# Substitutions in a minibinder against an Imm8 family immunity protein

The target is an Imm8 family immunity protein from Streptosporangiaceae.

Target sequence: MRAEVKGFHSPDLAWGMEIPSGDCFGIVLQIFIGPIGGDGEESFDVLICTPDYLQKQVRESGIVDGRHHLIIDTFDHQKIEYYIQKRVASIESETWDRLAEKLGRIGLWEYEDYED

Starting binder sequence: RRERGRRERRRIRRAFLSVLDEFLRRRRIRFPPGQSRFIYRRVFFAFLREYAGRRFRSPKRLRRAILRFIRRYFRR

Predicted starting complex, target first:
């Protein structure tokens, strides 16, 4: 079983239309990923930030885990999307749940700590 | 069963994000990025829990229910 990106959304800007101002920013990108050929999707979230923004986080909190960060130099929707799509395409597994656990290496899976 | 649940959740999620984005934008409410991730996830799952078992055949009815929930969740 393989997955594909179904869409993108950001709570911090209009994805595909806006670019963050300056060279010190962090934005959340929600990546919608589901089985190839299926209609379903689940959310995998990353923080897109510049090195200066990451340094600011470290100064404020002392330690940043770094998990699910995508650190960039310049903001480019197409480059970010292409990188994510390549990462998603490189992963396969036997079931959706196992595939989603692997996709959780890319972004925070909405069911990562979910229990029925 | 999970594929069917994922399809319905996709529909609800897309509508929810649209309504929440507009609600926050109109009120000029912004969260730091580290918090925005958790707030969006928390609000969405709270909606799903409260409206579990409800079906929305009309997109207009779904969006209206979402807005009413969001207004209650972010009481002024």
């Amino acid at each position: 079983m393989r997955a594909e990106v179904k869409g993108f959304h950001s709570p911090d800007l209009a994805w595909g239309m806006e670019i963050p101002s300056g060279d010190c920013f962090g934005i959340v990108l929600q990546i919608f990923i589901g089985p190839i050929g299926g209609d379903g999707e689940e959310s995998f979230d990353v923080l897109i930030c510049t090195p200066d923004y990451l340094q600011k986080q470290v100064r404020e909190s002392g330690i940043v885990d770094g998990r699910h960060h995508l650190i960039i130099d310049t903001f480019d929707h197409q480059k970010i999307e292409y990188y994510i799509q390549k990462r998603v395409a490189s992963i396969e597994s036997e079931t959706w749940d196992r595939l989603a656990e692997k996709l959780g290496r890319i972004g925070l899976w909405e069911y990562e700590d979910y229990e029925d | 069963r999970r594929e069917r649940g994922r399809r319905e959740r996709r529909r609800i999620r897309r509508a929810f994000l649209s309504v929440l984005d507009e609600f926050l934008r109109r009120r000029r409410i912004r969260f730091p990025p580290g918090q925005s991730r958790f707030i969006y996830r928390r609000v969405f799952f709270a909606f799903l829990r409260e409206y579990a078992g409800r079906r929305f055949r009309s997109p207009k009815r779904l969006r209206r229910a979402i807005l009413r929930f969001i207004r209650r969740y972010f009481r002024r």

Every structure here is a computed model, and every binding outcome is predicted from such models rather than measured.

## Round 1: S36L

Binder S36, in helix 2, rests against target P11 and hydrogen-bonds to target D12. When S36L is modeled, the complex is destabilized, so the starting design remains the running best. The variant has no reliable placement to inspect, but leucine lacks a hydroxyl and adds bulk, and either could hurt beside this target loop.

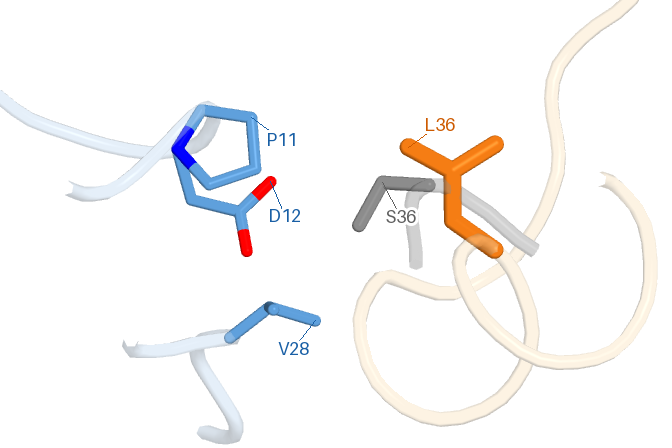
S36L near target P11, D12 and V28, with the old side chain gray, the new one orange and target residues blue. Each close-up shows one of several predicted models, with close polar atoms joined by dashes; the description keeps to bonds found in a majority of the models.

## Round 2: R37A

Next along helix 2, binder R37 lies against target V28. Carrying R37A, the design is predicted to be a stronger binder than the running best, and takes its place.

Alanine still reaches V28. Binder R41 gains a salt bridge to target D45 and packing against L108, while giving up its hydrogen bond to the target E110 backbone. Binder E3 loses its bonds to the backbone of target D39 and G40. Removing a long, positive neighbor one turn away may free R41 to find the aspartate.

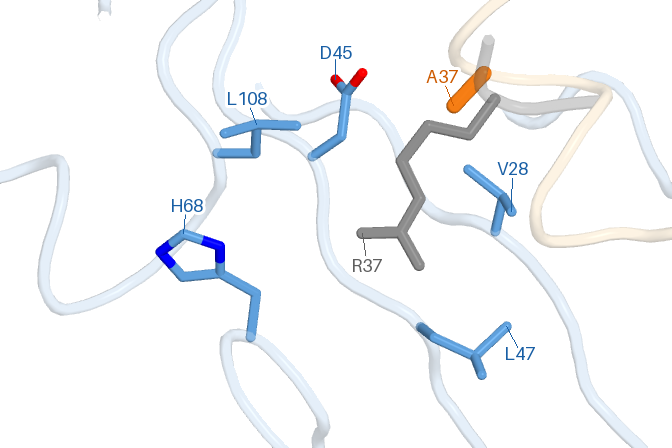
R37A with target V28, D45, L47, H68 and L108.

## Round 3: R13K/F45V

Binder R13, in helix 1, contacts target F32 and pairs with E41 and E110, while binder F45, in helix 2, leans on target E110 and Y111. For R13K/F45V, the predicted call is far worse, and the pair is dropped.

The model cannot place this variant with confidence. Lysine keeps the charge but may not span two carboxylates as arginine does, and valine offers less surface than phenylalanine. Either could be responsible.

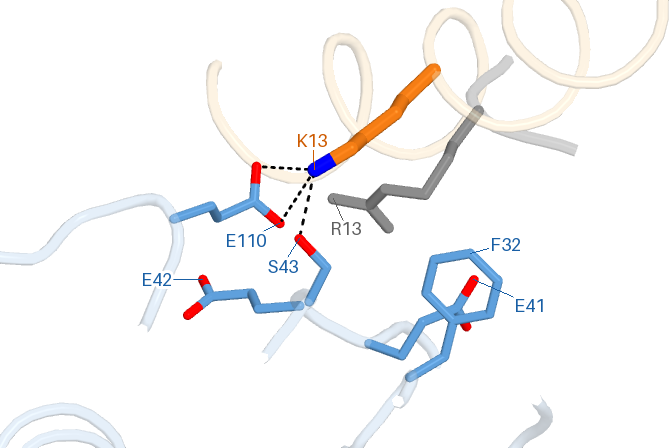
R13K with target F32, E41, E42, S43 and E110.

## Round 4: R41L

Binder R41 extends from helix 2 to pair with target D45, lying along target L108 and E110. Predicted binding strength for R41L is far lower than for the running best, so arginine stays. No dependable binding mode emerges. The likely trouble is that a shorter, nonpolar side chain leaves this acidic patch without a partner.

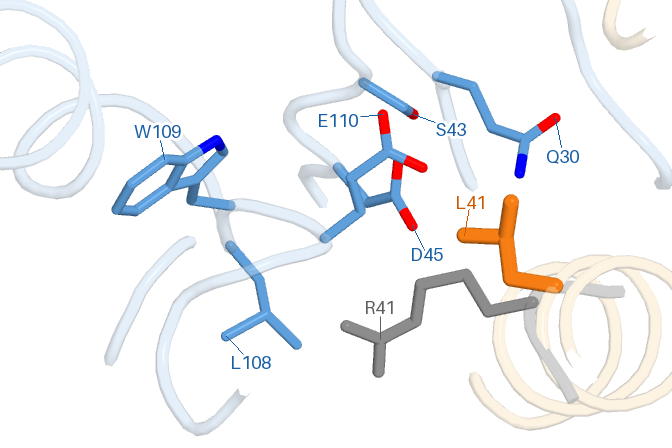
R41L, laid onto the earlier design's pose, with target D45, L108, W109 and E110.

## Round 5: R2P

In the running best, R2 of the binder's N-terminal loop only grazes target D116. When R2P is modeled, the complex is stabilized, and the substitution is carried forward with R37A.

Proline makes no persistent contact, and binder R41 loses its packing against target L108, so the contacts do not explain the gain. A stiffer terminus is one possibility.

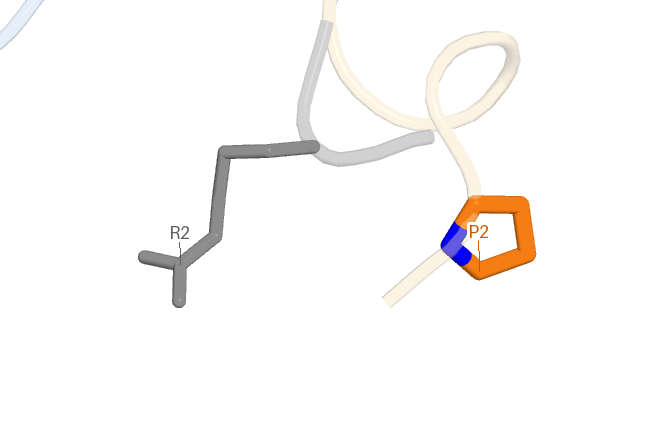
R2P, with the old binder laid onto the new pose and no target residue close enough to draw.

## Round 6: R7P/R41E

Binder R7, in helix 1, forms a salt bridge with target D39, and binder R41 forms one with target D45 while touching E110. Carrying R7P/R41E, the design is expected to be a weaker binder than the running best, and is set aside.

Proline still touches D39, but the new glutamate only brushes E110, and both salt bridges are gone. So are the links from binder R10, P33 and F45 to target E41, G26 and E110, respectively. Charge repulsion at position 41 and a proline-strained helix are both plausible causes.

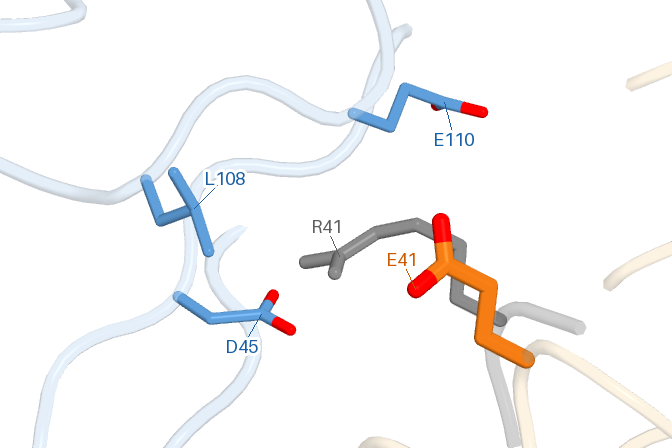
R41E with target D45, L108 and E110.

## Round 7: P33Y/S36M

Binder P33, in the loop before helix 2, sits against target G26, and binder S36 engages target P11 and D12. The computed call on P33Y/S36M is far worse, and neither is kept.

The variant's position is too uncertain to read contacts from. As in round 1, a larger side chain replaces the serine and its hydroxyl, though swapping a rigid proline for a bulky ring may also disturb the loop.

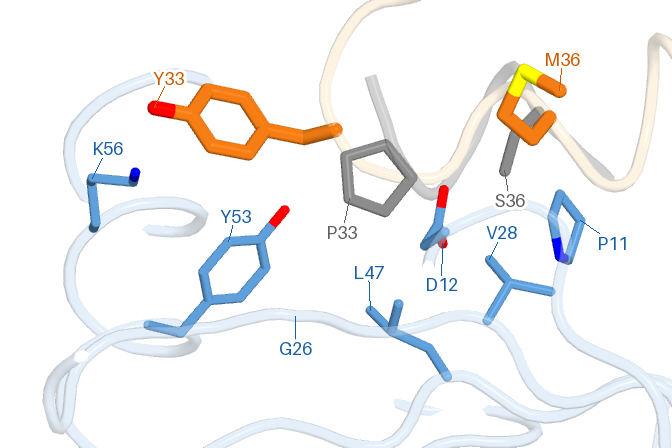
P33Y/S36M, laid onto the earlier design's pose, with target P11, D12, G26 and Y53.

## Round 8: L17Y

Binder L17, in helix 1, covers H9 and F32 on the target's strands. Modeled binding strength for L17Y seems lower than for the running best, which is unchanged. Tyrosine keeps both partners, and binder R13 even gains a hydrogen bond to the target E41 backbone. Nothing in these contacts accounts for the decline.

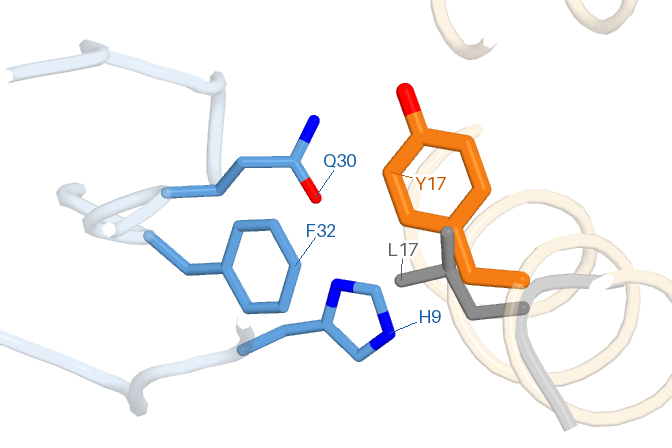
L17Y with target H9, Q30 and F32.

## Round 9: R10A/R28G

Binder R10, in helix 1, lies against target E41 and pairs with its charge, while binder R28 sits in a loop without lasting target contact. When R10A/R28G is modeled, the complex is stabilized, and both join the running best.

Binder A10 fits against target G40 and E41, and the glycine stays out of contact. Binder R6 gains packing against target E41 and E42, and binder R9 gains a salt bridge to E42. A small residue may let helix 1 seat better, repaying the lost salt bridge, but the loop substitution could also contribute.

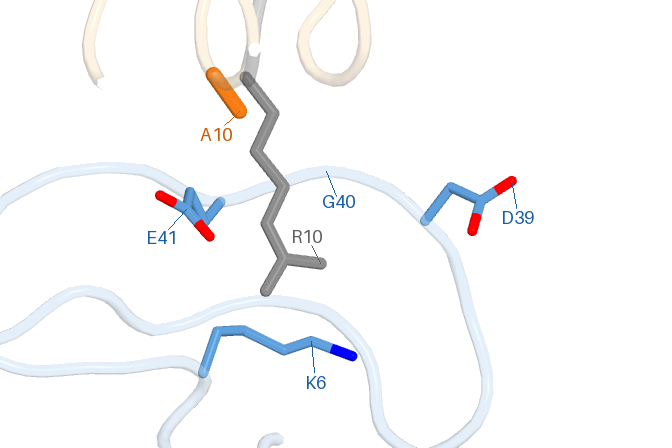
R10A with target K6, D39, G40 and E41.

## Round 10: R30M

Binder R30, in the loop between helices 1 and 2, hydrogen-bonds to the backbone of target D12. Carrying R30M, the design is predicted to bind about as well as the running best, so R30 is retained. Methionine finds no stable partner, and binder R1 comes off target Y111. The hydrogen bond apparently contributes little.

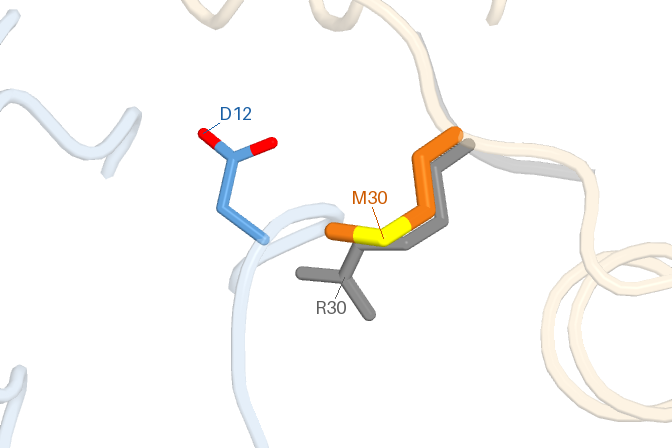
R30M with target D12.

## Round 11: R14N

From helix 1, binder R14 hydrogen-bonds to the target K6 backbone, lies over F32 and forms a salt bridge with E41. For R14N, the predicted call is far worse, and it is discarded.

Asparagine scarcely reaches E41. Binder A37 picks up target D45, but binder R1 loses its salt bridge to target E42 and binder P2 leaves target Y111. It probably takes arginine's length and charge to serve backbone, ring and carboxylate together.

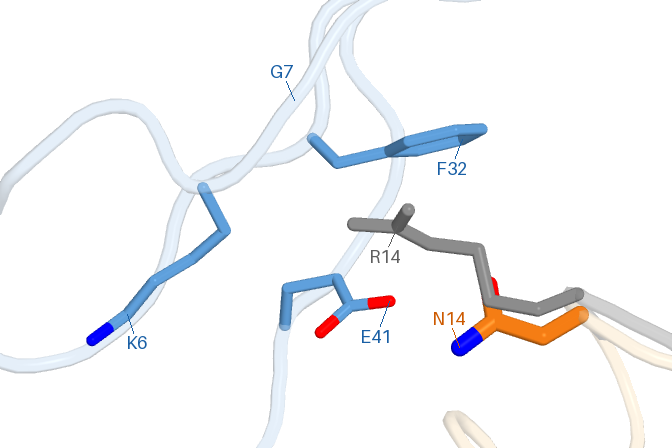
R14N with target K6, G7, F32 and E41.

## Round 12: R30L/Y40P

Binder R30 bonds to the target D12 backbone, and binder Y40, in helix 2, rests on target H9 and P11. Computed binding strength for R30L/Y40P is far lower than for the running best, and the pair is dropped.

Neither new residue holds a target contact. Binder P33 loses target D12 and G26, while binder F38 gains target L108. Since R30M is tolerated, suspicion falls on the proline, which removes a ring and may distort the helix, though it is not tested alone.

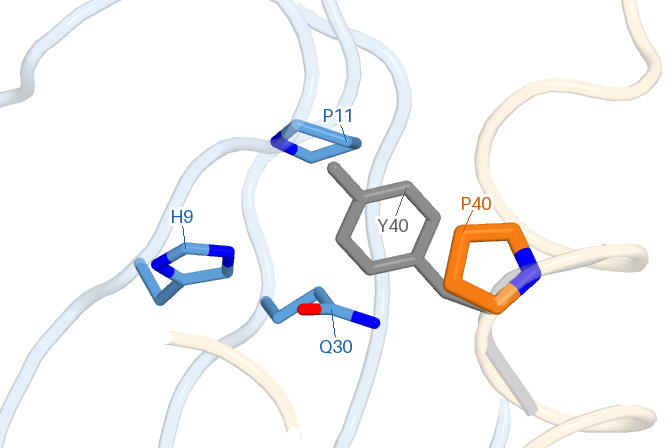
Y40P with target H9, P11 and Q30.

## Round 13: R30P

This substitution replaces only binder R30, the loop residue bonded to the target D12 backbone. When R30P is modeled, the complex is destabilized, and the running best stands.

Proline does not engage the target, and binder P33 again loses target D12 and G26. Methionine gives up the same hydrogen bond without evident cost, so the penalty more likely comes from proline reshaping the loop.

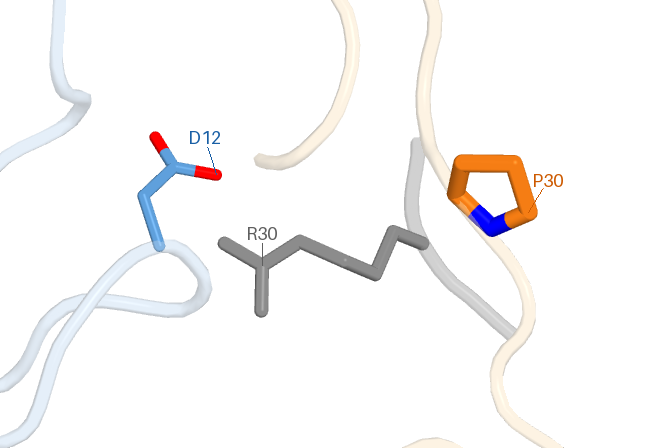
R30P with target D12.

## Round 14: R13V

Binder R13 now touches target F32, bonds to the E41 backbone and pairs with E110. Carrying R13V, the design is predicted to be a much weaker binder than the running best, and is not kept.

Valine retains only F32. Binder R9 takes up a salt bridge to target E110, but binder P2 loses target Y111 and binder R6 loses target G40 and E41. Nonpolar contact alone seems insufficient here, and arginine's polar reach is probably what matters.

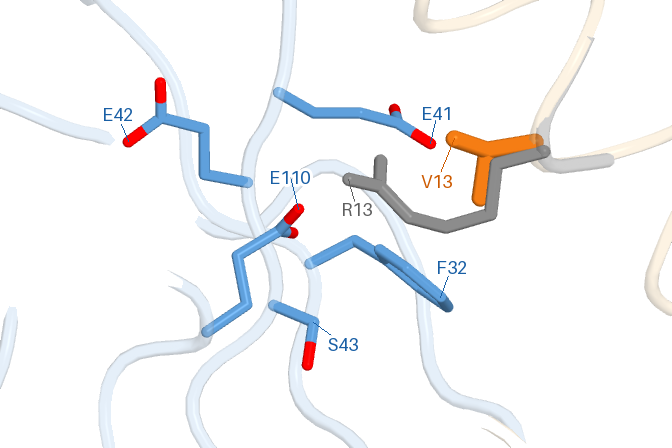
R13V with target F32, E41, E42, S43 and E110.

## Round 15: S36R/R41W

Binder S36 meets target P11 and D12. Binder R41 pairs with target D45, bonds to the backbone of L108 and W109, and lies along L108 and E110. The computed call on S36R/R41W is far worse, so both are discarded.

The model settles on no trustworthy arrangement. Moving the positive charge to position 36 apparently cannot make up for the original polar contacts, although the two substitutions cannot be weighed separately.

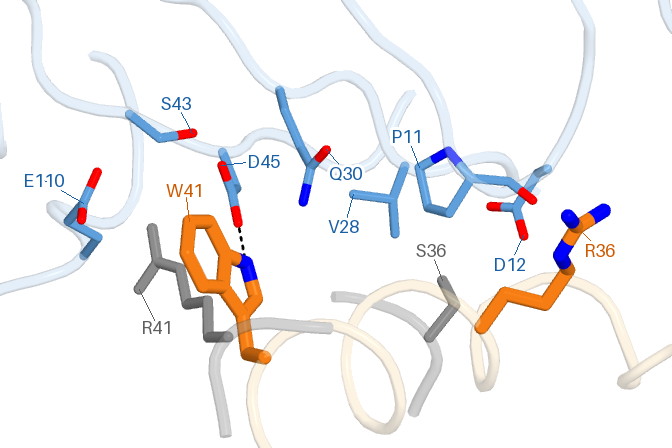
S36R/R41W with target P11, D12, D45 and E110.

## Round 16: R7A/L17N

In helix 1, binder R7 pairs with target D39, and binder L17 covers target H9 and F32. Predicted binding strength for R7A/L17N seems level with the running best, which stays in place.

Alanine touches D39 without a salt bridge, and asparagine keeps only H9. Binder R13 loses its bond to the target E41 backbone, and binder R14 and P33 come off target F32 and D12, respectively. These losses leave the even result unexplained. Both positions may be tolerant, or their effects may cancel.

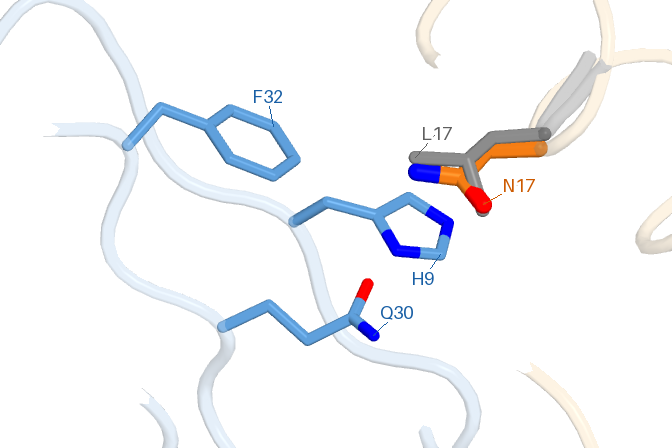
L17N with target H9, Q30 and F32.

## Round 17: L17Y/A37G

Binder L17 lies on target H9 and F32, and binder A37, in helix 2, on target V28. When L17Y/A37G is modeled, the complex is stabilized, and this becomes the running best.

Tyrosine reaches target Q30 as well as H9 and F32, while glycine just skims target P11, V28, Q30 and D45. Binder R13 adds target S43 and binder F45 adds target Y114, whereas binder P33 loses target D12 and binder R41 loses target L108.

L17Y alone fares worse in round 8, so glycine may allow a shift that accommodates the ring. However, A37G is never tested alone, and R10A/R28G has entered the background since then.

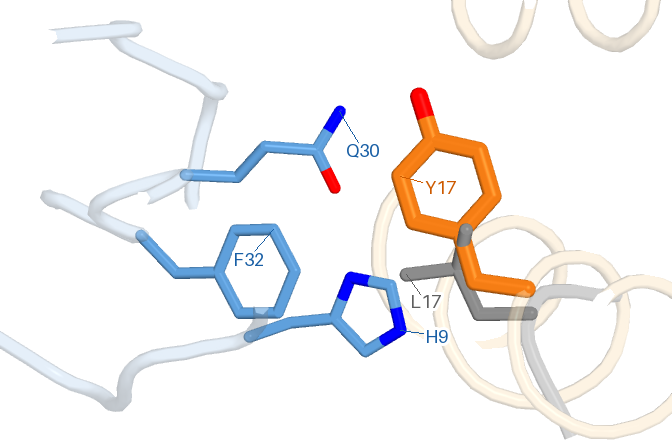
L17Y with target H9, Q30 and F32.

## What this target wants from a binder

The overall best design carries R2P/R10A/L17Y/R28G/R37G. It is predicted to bind far better than the start, with a confidently modeled interface.

Final binder sequence: RPERGRRERARIRRAFYSVLDEFLRRRGIRFPPGQSGFIYRRVFFAFLREYAGRRFRSPKRLRRAILRFIRRYFRR

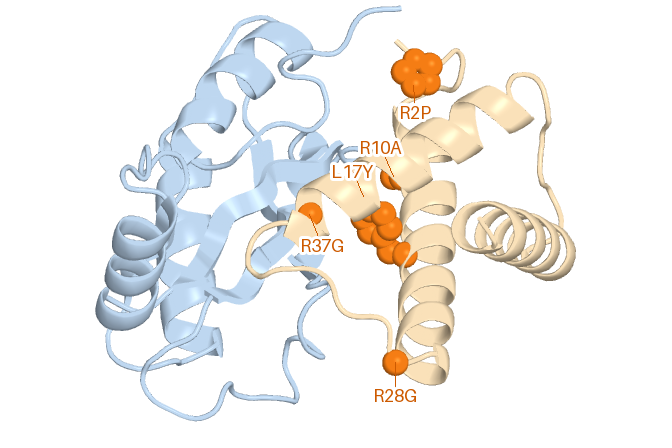
The final complex, with the target pale blue, the binder pale orange and side chains that differ from the start as orange spheres.

The predictions favor arginine at binder positions 13, 14 and 41, paired with target E110, E41 and D45, respectively. Replacing any one alone with a shorter, neutral residue carries a large predicted cost. They also favor keeping the small hydroxyl of binder S36 beside target D12. Binder Y40 and F45 supply aromatic packing against target H9 and P11, and E110, Y111 and Y114, although each is changed only as part of a pair. Binder R1, R6 and R9 gather around target E42, and binder D21 bonds to target H9, but these go untested.

Not every arginine helps, even on this acidic surface. The models prefer a small residue at binder position 37, proline at 2, and alanine at 10 together with glycine at 28. Tyrosine at 17 is favored only in the design that also has glycine at 37, and charge at 7 and 30 appears dispensable. The predictions argue against bulk at 36, acidic or nonpolar residues at 41, proline at 30 and, more tentatively, proline within either contacting helix.